# Fitting a Small Helical Binder to Cytochrome b Pre-mRNA-Processing Protein 3

A tyrosine stands out from one helix of cytochrome b pre-mRNA-processing protein 3 from Parvularculaceae, beside a hydrophobic groove rimmed with charged residues. This site is the target of a 65-residue minibinder. All structures and binding effects here are computed, and only experiments could confirm them.

Target sequence: MALATLKDRLARAFGHDPEQAAAVDLYTRIVAQAREPAFYTDYGVPDTVEGRYDLLTLHMFLVLRRLKREAGQTKPFAQKLFDVMFRNMDDSLREMGVGDLKVGAKVRGLAEDFYGRLGAYERALDAEGSLDDAISRNVFGEDASPAAPRLAAYTRTADRALGTQAIADLKSGHVTFPDPETTQESMEEPR

Starting binder: MKTSWSELSEEEKKKILKKVRKAIKKGDFEALEVAREELGNLGASEKDEPKYLWDVLFELFFDDD

This is the structural model for those sequences.
Amino acid sequence: MALATLKDRLARAFGHDPEQAAAVDLYTRIVAQAREPAFYTDYGVPDTVEGRYDLLTLHMFLVLRRLKREAGQTKPFAQKLFDVMFRNMDDSLREMGVGDLKVGAKVRGLAEDFYGRLGAYERALDAEGSLDDAISRNVFGEDASPAAPRLAAYTRTADRALGTQAIADLKSGHVTFPDPETTQESMEEPR
Amino acid sequence: MKTSWSELSEEEKKKILKKVRKAIKKGDFEALEVAREELGNLGASEKDEPKYLWDVLFELFFDDD
């Protein structure tokens, strides 16, 4: 689905509140980044529904982590962003032909899976776990994937870049991510 | 006997979420599986269980102080 069509659908779903519109804009930019071809052609992420979900959840994590650093002023906005993702997952399942009776169970499964990923990524970036391992398992479906270190380097670069971005810009629906084409594997995971 | 999430006090909710966050932070797979089942049981009577689980997910991640 084209990004403009996705944005229009989500905008209609949530009404005309400016803060809600900014959350839709931010979500759409997160989706746009997660769709960058380099992740699938150069980083080795499978170009499947599952691989696209893996990249979306990684980028959502990065933004939610940044918002959480200033939770006192961002929690209502972060909830709106999270609700946009929920609606998009529900809509996507219905578009793939999942019947009304089964969508709830599949959304439940996605929610539980998403939470496990968020925990693993956060532990890793807090230096309480291995980001290479978290990415290897959650994106590449295996232990010690040789593809994981490059995506981990991108993820660390994105985390640092988000750390320098103003909350006001994020709450206006603006985010900047590193260019995956120029990010190079330059680090081994810390011991 | 099951109790629904909506019937819990704010203090009871915080206690449950604190235990779940601790299990996640430690990477305790067994404790996390127990916590997932408990949250599912609390949501079994919720009007929209998928949304309930999504909202609980947000609280678990975002209110981690």

That tyrosine, Y115, touches the binder's I24, L57 and L60. The binder's third helix lays W54, F58, F61 and F62 along the groove. Each variant is compared with the reference, the best design so far, and edits always name binder residues.

## 1. F29→K

Once F29→K is adopted, the binder is predicted to bind more tightly. Neither side chain at this second-helix position holds a steady target contact, so the effect may be indirect. Elsewhere, binder D55 gains a hydrogen bond to target Q79, and binder R36 approaches the like-charged target R108. This variant becomes the reference.

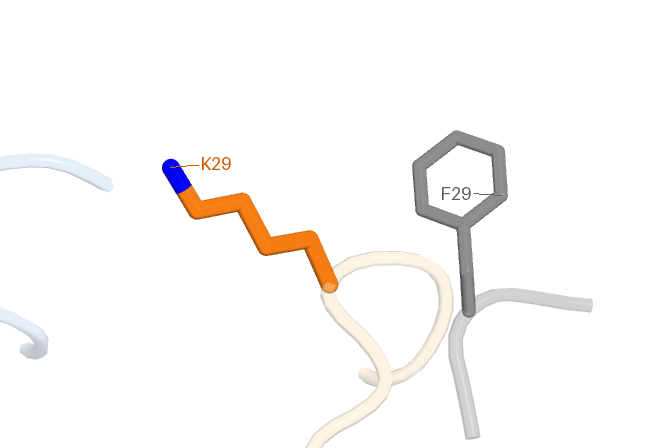
F29→K, with the old binder overlaid on the new pose, the old side chain gray and the new orange; target residues, blue in close-ups, are too distant to appear. Throughout, dashed lines are the polar contacts of just the one model drawn; the text follows the consensus of the predictions, so the two can differ.

## 2. D55→E

Relative to the reference, D55→E is predicted to disfavor complex formation. The longer glutamate loses the hydrogen bond to target Q79 yet remains near target D83. It probably keeps the repulsion without the compensation, and D55 stays.

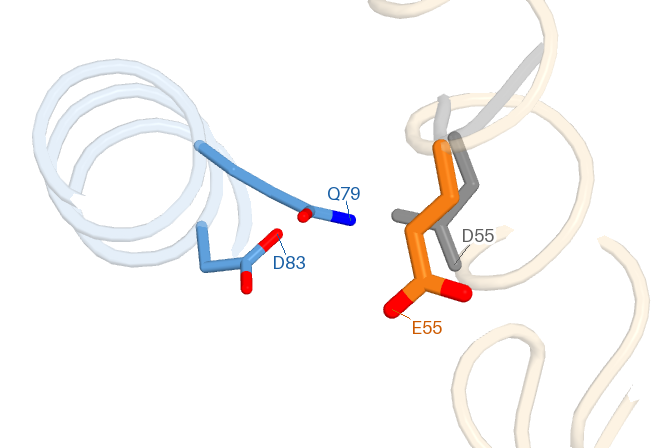
D55→E beside target Q79 and D83.

## 3. I24→F/K29→F

For I24→F/K29→F, modelled binding is impaired. Position 24 touches target Y115 with either side chain, and position 29 still has no steady partner. Undoing the earlier lysine edit may account for the loss, leaving the effect of F24 uncertain. Neither edit is kept.

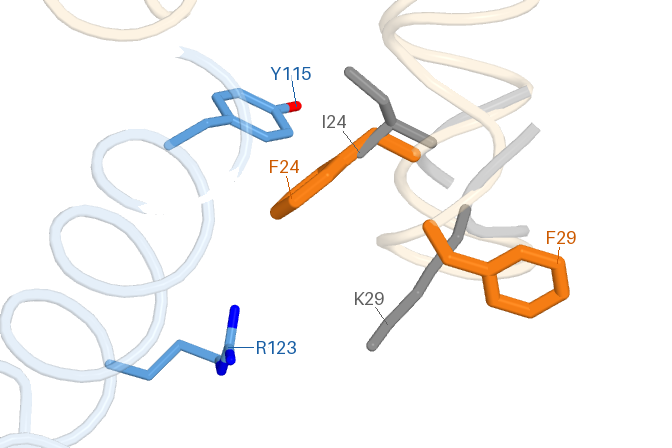
I24→F/K29→F with target Y115 and R123.

## 4. K51→L/L57→Y

The K51→L/L57→Y variant is expected to bind less strongly. L51 still touches target F86 but cannot form the lysine's salt bridge to target D83. At 57, tyrosine trades the target's F82 and F114 for E112, suggesting that it fits the groove less well than leucine. Either change could be costly, and both are dropped.

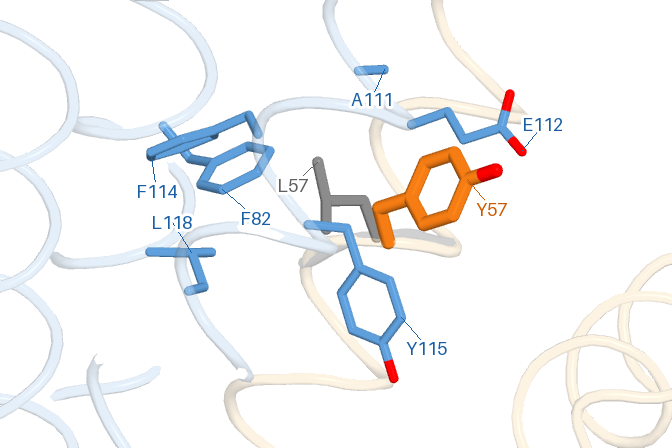
L57→Y among target F82, A111, E112, F114 and Y115.

## 5. F62→H

With F62→H in place, predicted binding is looser. Phenylalanine nestles among the target's L67, K68, A71, T74, K75 and A78, whereas histidine reaches only K68 and K75. Binder D63 also loses its salt bridge to target K75. The smaller, more polar ring appears to fill this pocket poorly, so F62 stays.

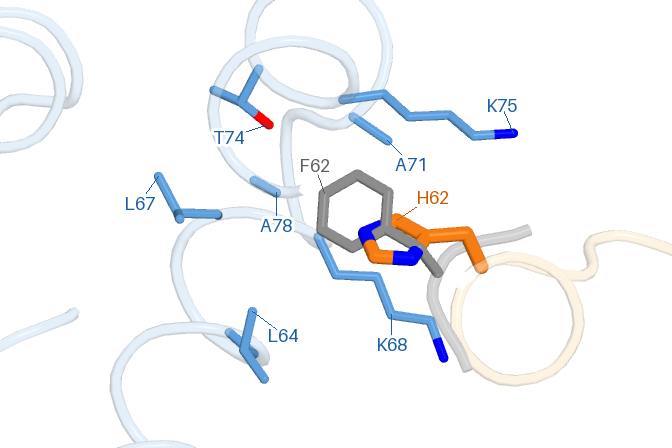
F62→H with target L67, K68, A71, T74, K75 and A78.

## 6. V34→T/F61→Y

Against the reference, V34→T/F61→Y seems to disfavor complex formation in the model. Binder Y61 adds a hydrogen bond to target E122 but loses touch with the target's own F61, while position 34 has no steady target contact before or after. Binder W54 also shifts its hydrogen bond from the backbone of target F82 to that of V107. The edits cannot be judged separately here, and the pair is set aside.

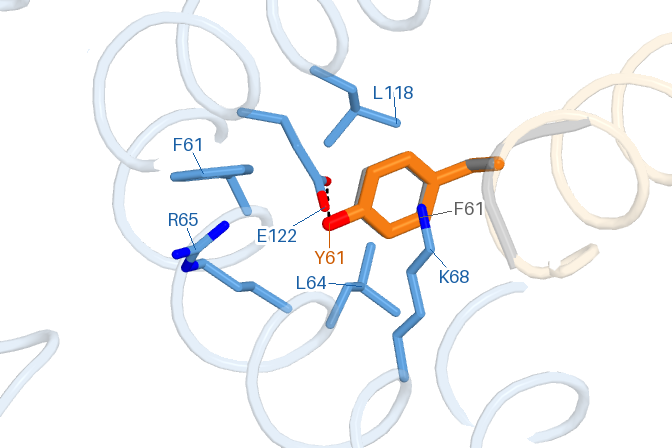
F61→Y near target F61, L64, K68, L118 and E122.

## 7. L32→M/R36→L

Computed binding is impaired in L32→M/R36→L. In the reference, L32 rests against target E112, and R36 against target R108 despite their shared charge. Both replacements lose these contacts, and binder D55 loses its bond to target Q79. The second helix may be less well seated, and the reference stands.

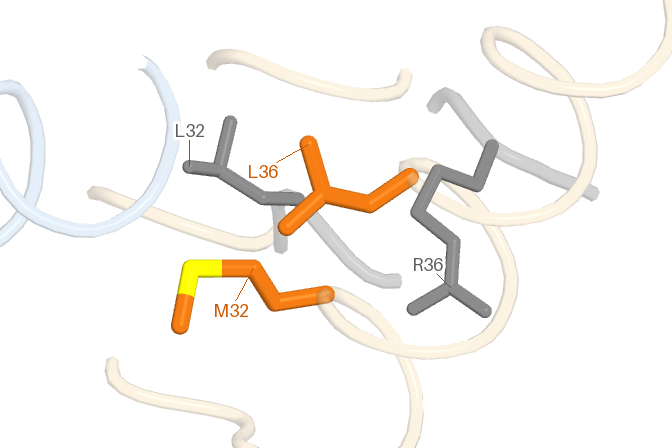
L32→M/R36→L, with the old binder overlaid on the new pose and no target residue near enough to draw.

## 8. D28→P/L32→F

The D28→P/L32→F variant is predicted to bind more strongly. D28 has no steady partner, but proline meets the target's E112 and Y115. F32 keeps the leucine's contact with E112 and adds target A111 and Y115. Together the rings plausibly bury more surface around the tyrosine, and removing an aspartate near E112 may also help. Both enter the reference.

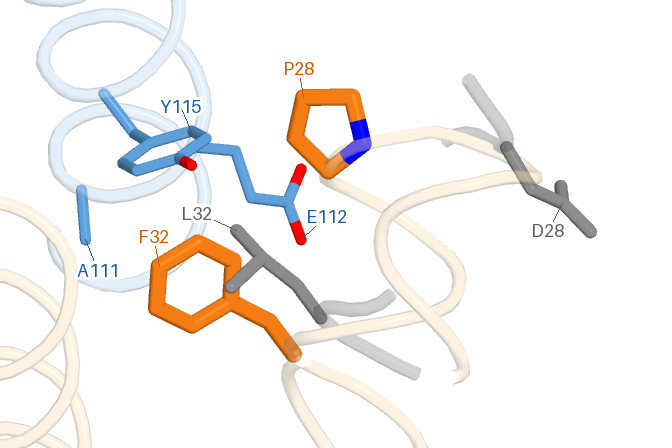
D28→P/L32→F against target A111, E112 and Y115.

## 9. P28→N/F62→R

After P28→N/F62→R, the binder is expected to hold the target more loosely. N28 keeps target Y115 but loses E112. R62 touches only target K75, and the salt bridge from binder D63 to that lysine disappears. A positive side chain is probably ill suited to a greasy pocket flanked by lysines, though either edit may contribute. Both are discarded.

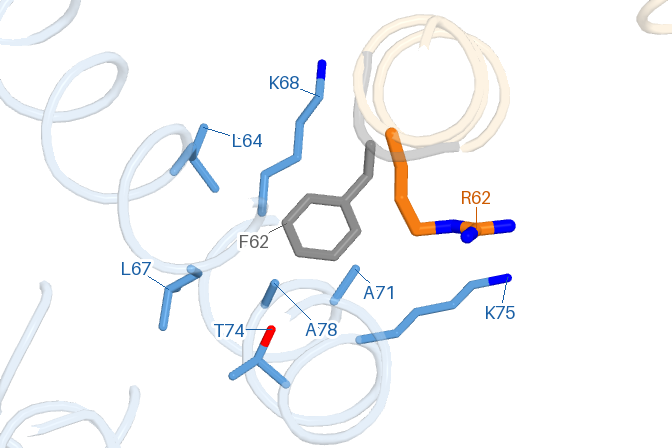
F62→R with target L67, K68, A71, K75 and A78.

## 10. L53→G/L60→E

Relative to the reference, L53→G/L60→E is predicted to disfavor complex formation sharply. Glycine gives up the leucine's contact with target R108 and tends to destabilize helices. E60 gains a hydrogen bond to target Y115 but puts a charge where a nonpolar side chain lay. Binder L57 also loses target A111. The new bond seems too little to offset these changes, and both leucines stay.

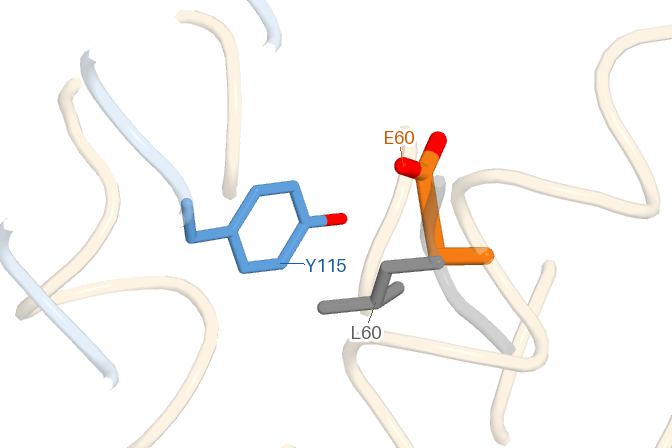
L60→E beside target Y115.

## 11. K29→N/F32→Y

Modelled binding is impaired for K29→N/F32→Y. K29 by now leans on target E112, which asparagine only grazes. Y32 hydrogen-bonds to the backbone of target R108 but leaves A111 and Y115, and binder P28 loses E112. The hydroxyl may draw the ring off its nonpolar seat, although its effect is not isolated. Neither edit is retained.

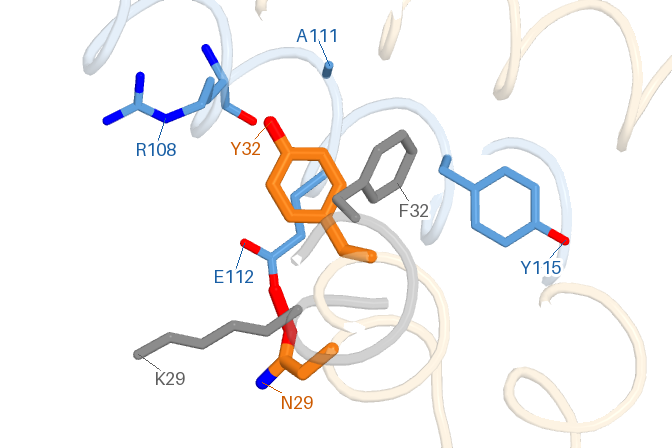
K29→N/F32→Y with target R108, A111, E112 and Y115.

## 12. P28→L/Y52→F

The P28→L/Y52→F variant is expected to bind far less strongly. Leucine, like asparagine before it, keeps target Y115 and loses E112. Position 52 has no steady target contact with either ring. These contacts do not explain so large a drop, which may involve the binder's own fold. The reference is unchanged.

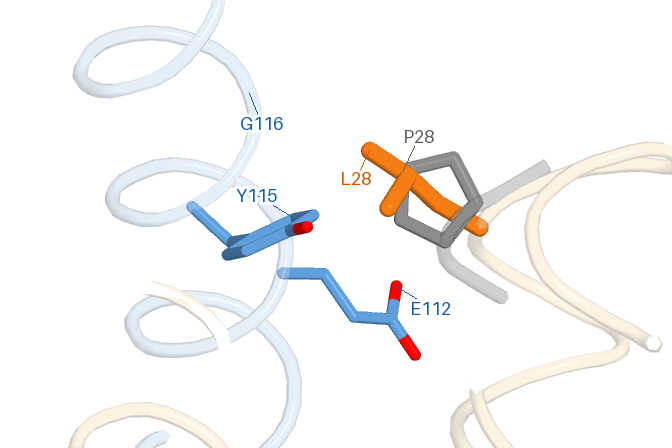
P28→L near target E112, Y115 and G116.

## 13. F32→H

Once F32→H is introduced, predicted binding loosens. Histidine stays against target E112 but loses A111 and Y115. This single edit suggests that phenylalanine's nonpolar reach toward those residues matters, and F32 stays.

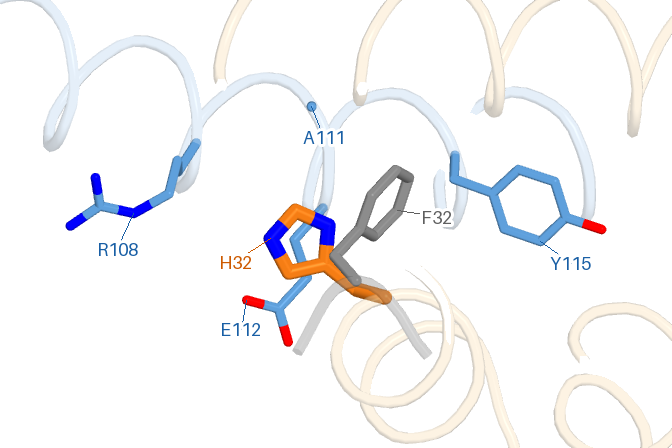
F32→H with target R108, A111, E112 and Y115.

## 14. R36→Y/D64→M

Compared with the reference, R36→Y/D64→M is computed to disfavor complex formation. Y36 only brushes target R108, whose salt bridge passes from binder E49 to E33. M64 reaches target Y115 and forms a backbone hydrogen bond with target K68, but gives up the aspartate's salt bridge to it. Binder D63 loses its bridge to target K75 too. Weaker charge pairing at the binder's tail may contribute, and both edits are dropped.

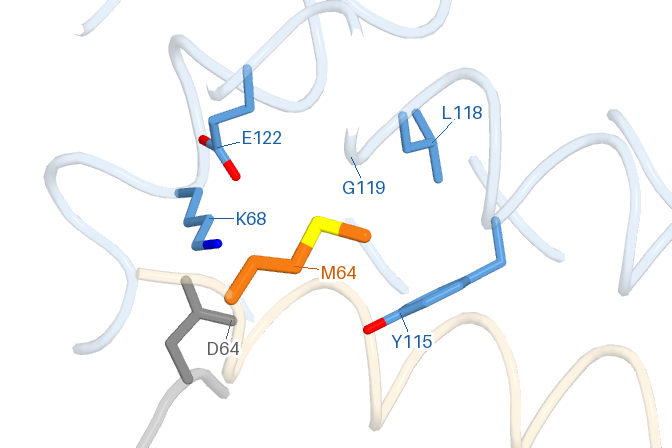
D64→M near target K68, Y115 and E122.

## 15. L39→W/F61→Y

Predicted binding is improved in L39→W/F61→Y. Binder Y61 again gains a hydrogen bond to target E122 and loses contact with target F61, while keeping the target's L64, K68 and L118. Position 39 has no steady target contact as leucine or tryptophan. The pair becomes the reference, though this comparison cannot divide the credit.

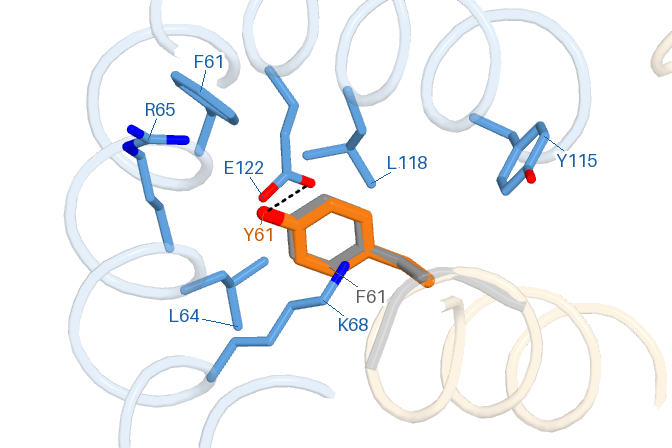
F61→Y among target F61, L64, K68, L118 and E122.

## 16. Y61→F

The Y61→F variant is expected to bind about as strongly. Phenylalanine gives up the bond to target E122 and regains target F61, apparently an even trade. This points to W39 as the source of the preceding gain, perhaps through the binder's internal packing, and casts suspicion on V34→T in variant 6. The reference keeps Y61.

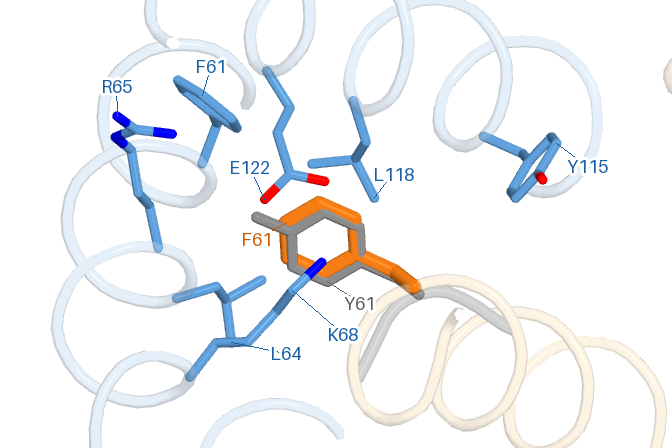
Y61→F among target F61, L64, K68, L118 and E122.

## 17. R36→A/W54→F

With R36→A/W54→F, the binder is predicted to bind much as before. Alanine removes the like charge beside target R108, along with most of that contact. F54 loses target F114 and the hydrogen bond to the backbone of F82, but still sits among the target's F82, M85, F86, M89, L110 and A111. A large ring may suffice here, or the edits may offset each other. The reference stands.

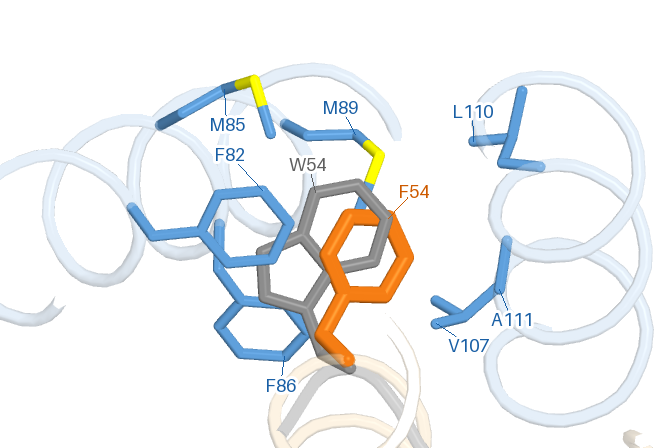
W54→F among target F82, M85, F86, M89, V107, L110 and A111.

## 18. W54→V/F62→Q

Relative to the reference, W54→V/F62→Q is predicted to disfavor complex formation. Valine reaches only the target's F82 and F86, and glutamine only K75. As with histidine and arginine at 62, binder D63 loses its salt bridge to that lysine. Both pockets are probably left underfilled, and neither edit is kept.

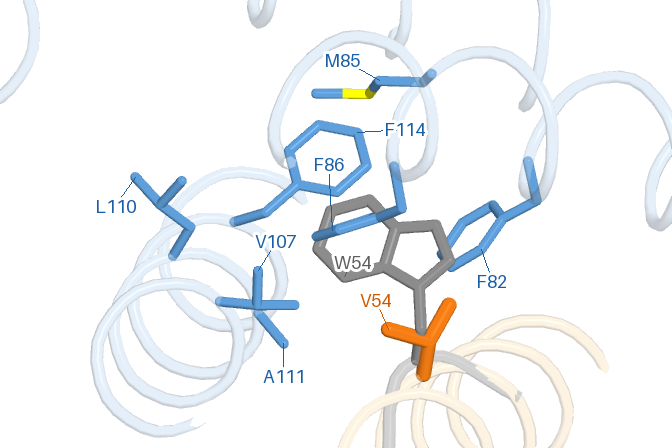
W54→V with target F82, M85, F86, L110, A111 and F114.

## What the target asks of a binder

The best design comes from variant 15 and carries D28→P/F29→K/L32→F/L39→W/F61→Y. Its predicted binding is far better than that of the starting binder, and its interface is modelled with confidence.

Final binder: MKTSWSELSEEEKKKILKKVRKAIKKGPKEAFEVAREEWGNLGASEKDEPKYLWDVLFELYFDDD

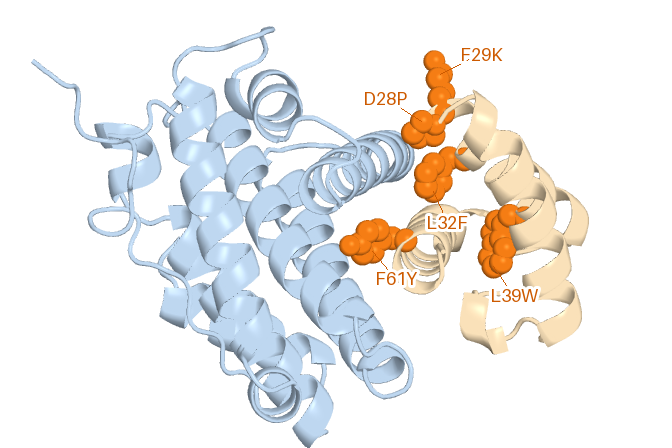
The final complex, with the target pale blue, the binder pale orange and the side chains that differ from the start as orange spheres.

The predictions favor a hydrophobic third helix in the groove: a large aromatic at binder position 54, leucine at 57, either phenylalanine or tyrosine at 61, and phenylalanine at 62. Binder F58 lies between the pockets but is never varied. Around the target's E112 and Y115, they favor binder P28 and F32, with L60 also against the tyrosine. Lysine at 29 and tryptophan at 39 appear useful, perhaps indirectly.

At the rim, the favored designs pair binder K51 with target D83, binder D55 with target Q79, and binder E59 and D63 with target K75. The predictions argue against polar side chains at 32 or 62 and a longer acid at 55. On the less certain evidence of paired edits, they also discourage replacing P28, shrinking 54 to valine, or putting glycine at 53 and glutamate at 60. Throughout, a new hydrogen bond seems a poor exchange for well-fitted nonpolar contact.